Substitutions in a minibinder designed against a Bacillus DUF2247 protein

The target was a DUF2247 family protein from Bacillus.

Target sequence: MKITLNTFKVHHVNYDWKTLYVGLKQEWINKIEVMNYAVEYLMNHPVVQQEEILELAWGDKDEIEEAILNIIRVEENSFYAIEKRKWRYVILLEVKSKYSDHATELLGKLAEVYADMNYPEDMEDFIHYQPSNNRCNSCLYFYEKNINGLCNLFQDFLVKEKQNIQNGLPL

Starting binder sequence: SKLERVMERLVKLFERLYDYMRELIDDIEDDEDSEERRREIVEEFFESLYSIVEFFASKLEDPDDREEFLENAEALIEFYRRLL

The predicted pose of the binder on its target:
Amino acid sequence: MKITLNTFKVHHVNYDWKTLYVGLKQEWINKIEVMNYAVEYLMNHPVVQQEEILELAWGDKDEIEEAILNIIRVEENSFYAIEKRKWRYVILLEVKSKYSDHATELLGKLAEVYADMNYPEDMEDFIHYQPSNNRCNSCLYFYEKNINGLCNLFQDFLVKEKQNIQNGLPL
Amino acid sequence: SKLERVMERLVKLFERLYDYMRELIDDIEDDEDSEERRREIVEEFFESLYSIVEFFASKLEDPDDREEFLENAEALIEFYRRLL
């Protein structure tokens, strides 16, 4: 799954230098997206404030993470967990949009995000693994009924998570 | 030279800003306000170009280099005005 600035735009989630720093550090985005954001930033802030922004917009800089920290000018620990939660939310929105018509595949992708985020407790209620296909038909029937329940829990989680992101809660 | 390197960076930045401006224009929904929104985006683009030129000019210590840079930068901005 490749996340871009457009992913945030489509899902109406705000992003800034802190968001890009965490995304780059976690390898959720590539450095081209930082260059693209620097260009976008220059259009929206016509008075040039810092040379680092121009350097990032050129796209030739090797020490991108350091340049972003110089722009932010606050300690990494003050924003990292908050932005990481925002990233989880955006990733989950993108997974939902891509796999909404394939509930079994959606649940599989949710389990992958759960593992990638180091097994957060707030996701446990909707994480499930497909039963073995060697099972009887009644086991498959219960799994299918459980799928709808898990998808509903996931949807409820997203509704709550939107408010959590707006309130700046850390992961 | 220092002037030559600054000009190369200016050209590259202008190209990237132009590409972004084109993406914004291409995303405008056709309605009664689309021409006004397009005009605003183009104005923002040129405001950014002038701000970048002023920033680079302020970093050139030699007044003759600064004057030559400004002449070249204005020619480049005129090129973009003719495109738009």

All structures and binding outcomes here came from prediction, and none was measured.

The first mutant carried R9E. In the binder's first helix, R9 lay against target W58 and hydrogen-bonded to its backbone. Predicted affinity decreased relative to the parent sequence (the best design so far, here the starting one). Glutamate still touched W58 but lost the bond, probably because it cannot act as a donor. Binder F56 also lost contact with target L54.

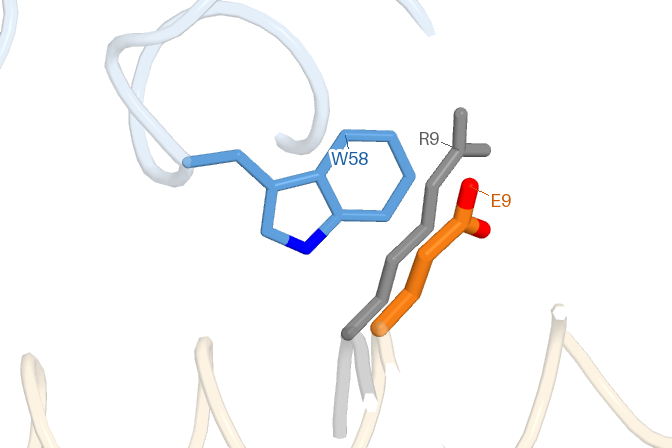
R9E beside target W58, with the old side chain gray, the new one orange and target residues blue. In every panel, a dashed line is a polar contact in that particular model; the text follows the consensus of the predictions, so the two can differ.

E47K and S51M altered the binder's second helix, where E47 grazed target P46 and S51 hydrogen-bonded to the backbone of target P46 and V48. When both were introduced, predicted binding declined sharply. Both new side chains rested on P46, and methionine also reached target V47, but the hydrogen bonds vanished and binder F55 left target V48. Losing the serine hydroxyl may have mattered, although neither substitution was tested alone.

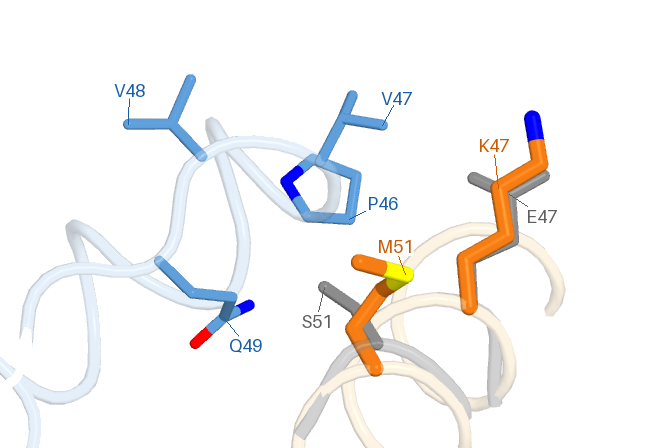
S51M and E47K with target P46, V47, V48 and Q49.

The next mutant combined E47L, again beside target P46, with F55R, replacing a ring that contacted target V48, E51 and L54. With these in the binder, modelled affinity fell. Leucine met P46, while arginine kept L54 and formed a salt bridge with E51. Contact with V48 disappeared, as did that between binder L13 and target L54. The ion pair may have been poor compensation for lost nonpolar packing.

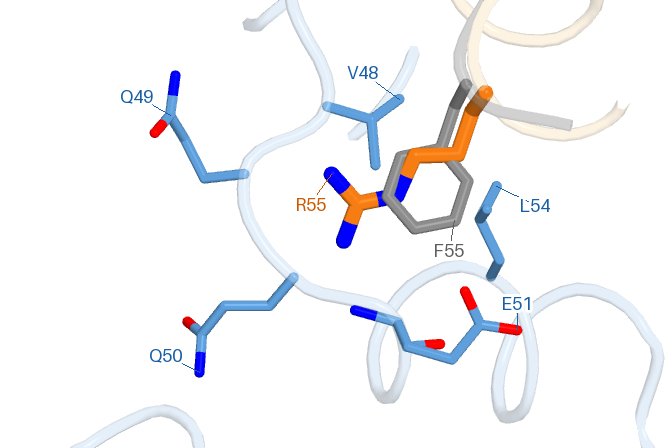
F55R with target V48, Q49, Q50, E51 and L54.

R9L put leucine in place of the arginine bonded to target W58. Once it was introduced, the design became a much weaker binder in prediction. No reliable bound arrangement emerged, leaving no contacts to explain the result; a purely hydrophobic side chain may not suit this position.

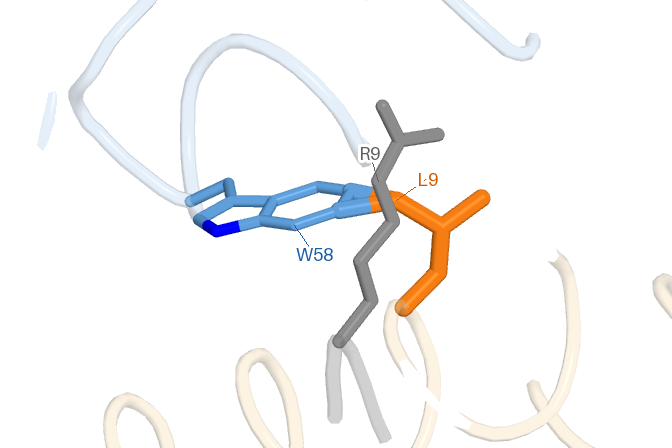
R9L beside target W58.

Y20W enlarged a first-helix aromatic residue that lay across target V39, E40 and M43. Introduced into the binder, it gave a severely compromised computed affinity. Tryptophan touched the same three residues, so the contacts did not explain the loss, though the larger ring may have fitted less comfortably.

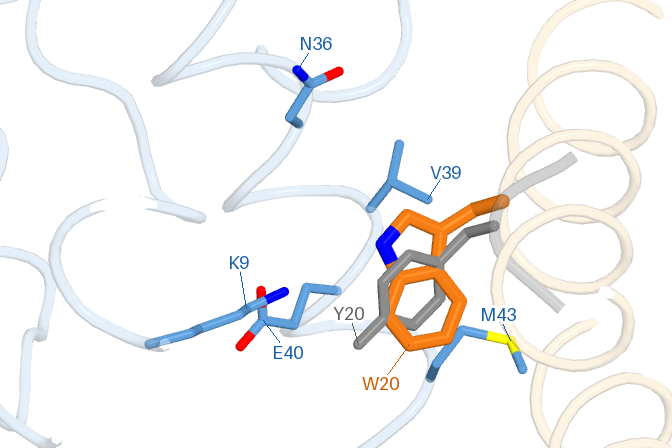
Y20W with target K9, N36, V39, E40 and M43.

I52T changed a second-helix isoleucine that rested on target L54. It was predicted to be a setback. Threonine only brushed target Q49 and L54, binder L13 lost L54, and binder R9 and S51 lost their bonds to target W58 and V48, respectively. The smaller, more polar residue apparently loosened a hydrophobic cluster that supported its neighbors.

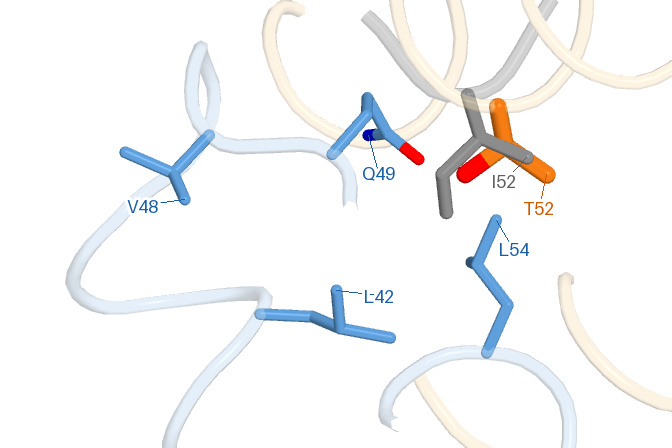
I52T with target L42, V48, Q49 and L54.

L13Y replaced a first-helix leucine nestled against target L54, A57 and W58. The mutant's predicted affinity decreased greatly relative to the parent sequence. The complex could not be modelled with confidence, perhaps because a site enclosed by these residues had no room for tyrosine.

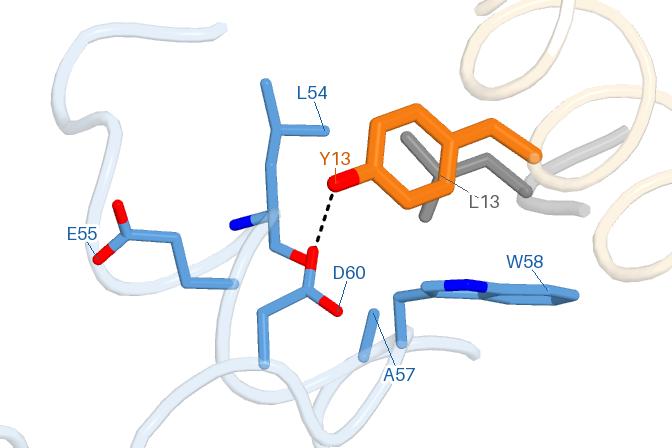
L13Y with target L54, E55, A57, W58 and D60.

R16Q was paired with E44H. Binder R16 touched target M35 and V39 and hydrogen-bonded to the backbone of A57 and W58, while second-helix E44 skimmed target M43. When the pair entered the parent sequence, computed binding declined. Glutamine retained only V39 and the A57 bond, histidine lightly touched target M43 and P46, and binder F56 lost target L54. Glutamine's shorter reach was a plausible cause, though it was not isolated.

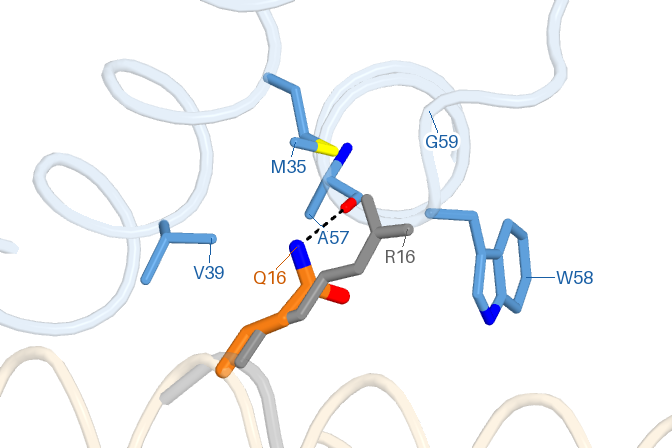
R16Q with target M35, V39, A57, W58 and G59.

F45V and E47R changed second-helix residues that lay on target M43 and grazed target P46, respectively. Putting them into the binder made predicted affinity fall steeply. Valine still met M43 and arginine leaned on P46, but binder M21 lost M43 and binder R9 lost its bond to target W58. Removing the ring may have undermined the packing around M43, although arginine could also have contributed.

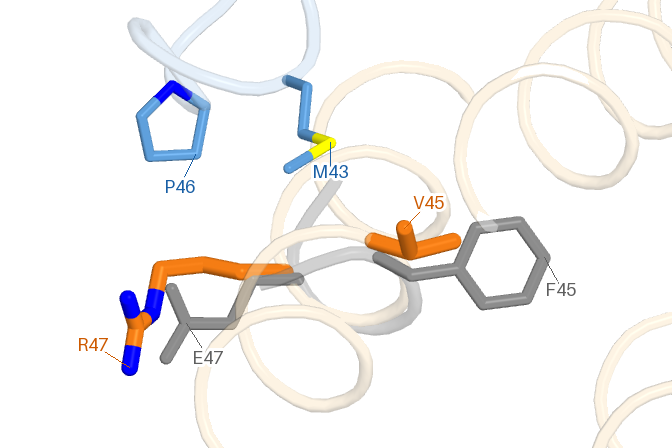
F45V and E47R with target M43 and P46.

S48V replaced a second-helix serine that hydrogen-bonded to the backbone of target L42. Once it was in place, the design was predicted to bind more tightly. Valine gave up the bond but fitted against target L42, M43 and P46, suggesting that covering this nonpolar patch was worth more. This mutant became the parent sequence.

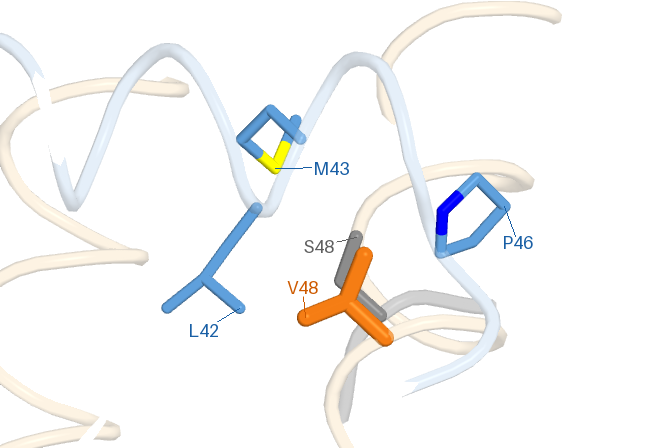
S48V with target L42, M43 and P46.

R16W and M21I followed in the first helix. R16 now touched target M35 and still bonded to the A57 and W58 backbone, while M21 rested on target M43. Together the substitutions gave a badly compromised predicted affinity. No dependable complex was obtained. Tryptophan may have been unable to reproduce arginine's bonds, or branched isoleucine may have fitted poorly.

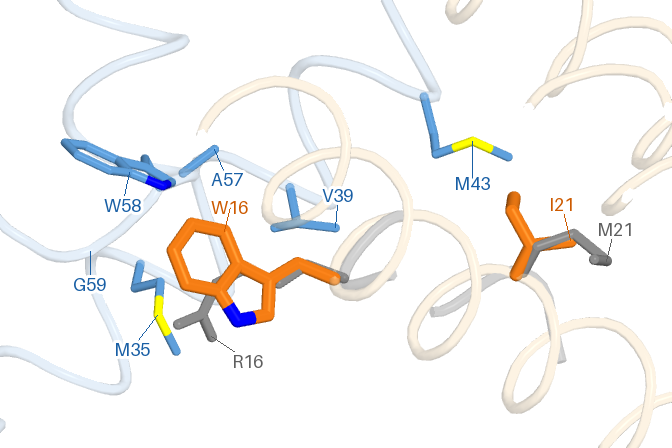
R16W and M21I overlaid on the parent's pose, with target M35, V39, M43, A57, W58 and G59.

R9N shortened an arginine that, in this parent sequence, touched target W58 without a hydrogen bond. The prediction made it roughly a wash. Asparagine kept the contact, suggesting that a neutral polar residue sufficed here. The parent sequence was retained.

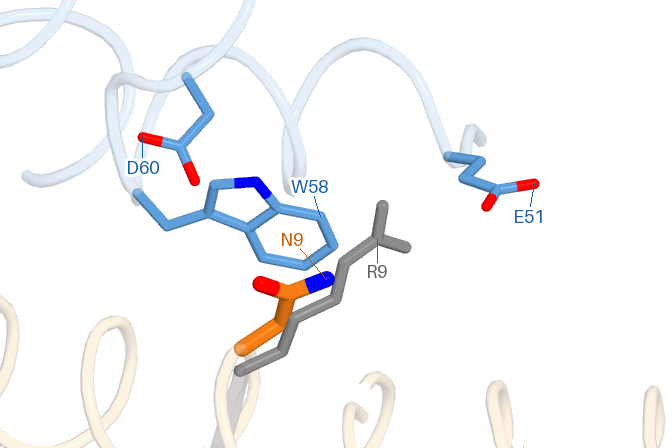
R9N with target E51, W58 and D60.

E15A removed a first-helix glutamate with no persistent target contact. The mutant's computed affinity approximately matched that of the parent sequence. Alanine likewise made no steady contact and presumably suited the helix, but it was not carried forward.

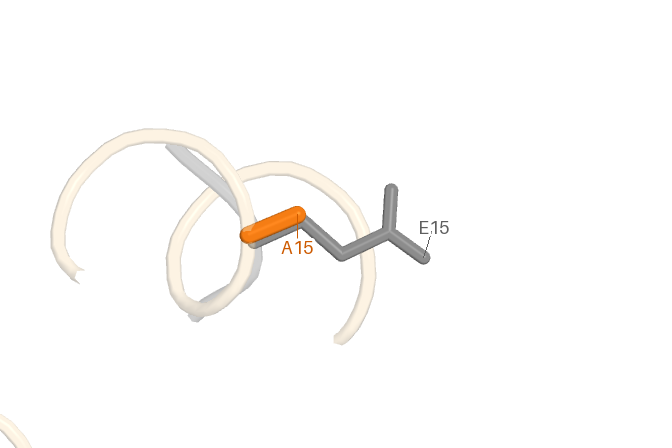
E15A, with no target residue near enough to be drawn.

R9Y and L13Y placed tyrosines at two binder positions that touched target W58, with L13 also meeting L54 and A57. When both were introduced, predicted binding declined drastically. No convincing pose was found. L13Y alone had done the same in the starting design, so little could be learned about R9Y.

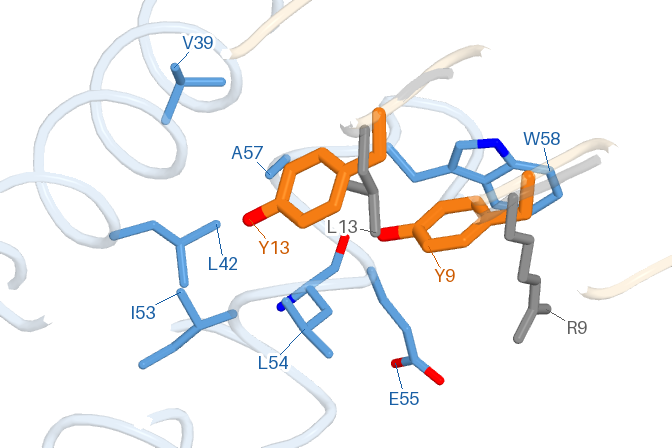
L13Y and R9Y overlaid on the parent's pose, with target V39, L42, I53, L54, E55, A57 and W58.

K12N and E44Y replaced a first-helix lysine lying on target W58 and the glutamate skimming target M43. With them in the binder, modelled affinity fell a long way. Asparagine made no lasting contact, while tyrosine lay on M43 and bonded to the backbone of target H45. Binder R9 and K59 gained salt bridges to target D60 and E51, respectively, and binder Y20 bonded to target N44. However, binder V48 lost target M43 and P46, and binder S51 lost its P46 bond. The new polar contacts apparently could not offset this disturbance, possibly caused by the bulky tyrosine.

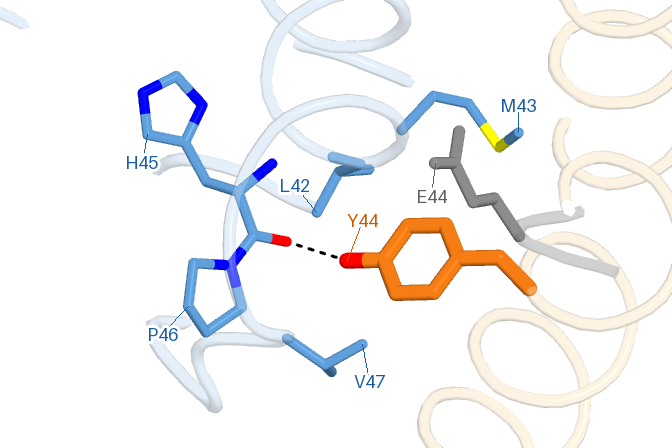
E44Y with target L42, M43, H45, P46 and V47.

E44N and K59R altered second-helix residues that only brushed target M43 and E51, respectively. Once they were introduced, the binder was predicted to be neither appreciably tighter nor weaker. Asparagine bonded to the M43 backbone, and arginine remained marginal to E51. Such peripheral polar contacts probably added little, and the parent sequence stood.

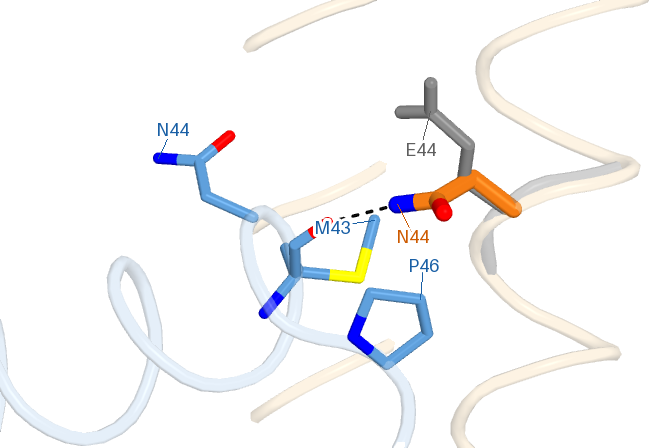
E44N with target M43, N44 and P46.

E44T was combined with F56L, in the same helix; E44 skimmed target M43 and F56 rested on target L54. Introduced together, they gave an improved predicted affinity, and both were kept. Threonine made fuller contact with M43, perhaps through its methyl group, and leucine preserved the L54 contact with less bulk. Their separate contributions were not resolved.

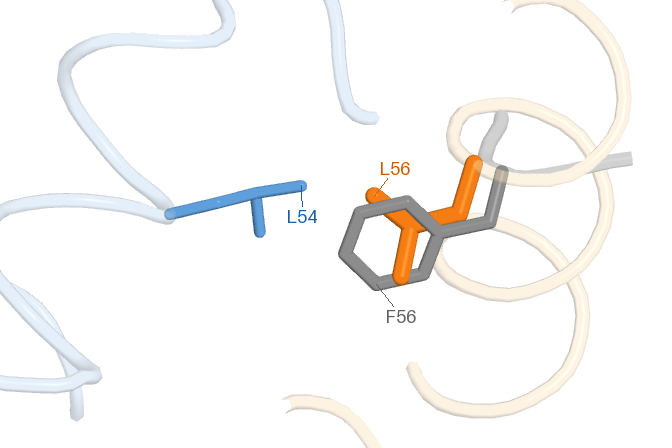
F56L beside target L54.

The best design thus carried E44T, S48V and F56L. It had a confidently modelled interface and was predicted to bind better than the starting design.

Final binder sequence: SKLERVMERLVKLFERLYDYMRELIDDIEDDEDSEERRREIVETFFEVLYSIVEFLASKLEDPDDREEFLENAEALIEFYRRLL

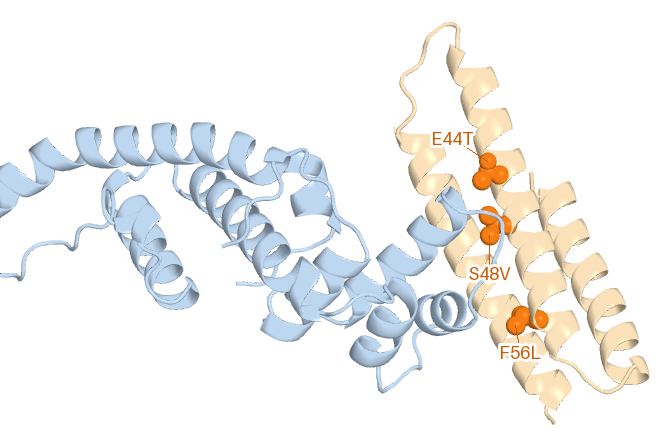
The final complex, with the target pale blue, the binder pale orange and the substituted side chains as orange spheres.

For this target, the predictions favored closely fitted, largely nonpolar side chains. Binder L17, Y20, M21, T44, F45 and V48 surrounded target M43, with the clearest single gain coming from valine at binder position 48. Binder I52, F55 and L56 covered target L54, and binder L13 met target A57 and W58. Among polar residues, the predictions supported keeping binder R16 and S51, which bonded to the target backbone, although both were changed only in double mutants. Binder position 9 accepted arginine or asparagine, and position 15 tolerated alanine.

The predictions disfavored larger aromatic residues at binder positions 13 and 20, threonine at 52, and glutamate or leucine at 9. Less certainly, they argued against shrinking binder F45, putting tyrosine at 44, or trading nonpolar packing for salt bridges.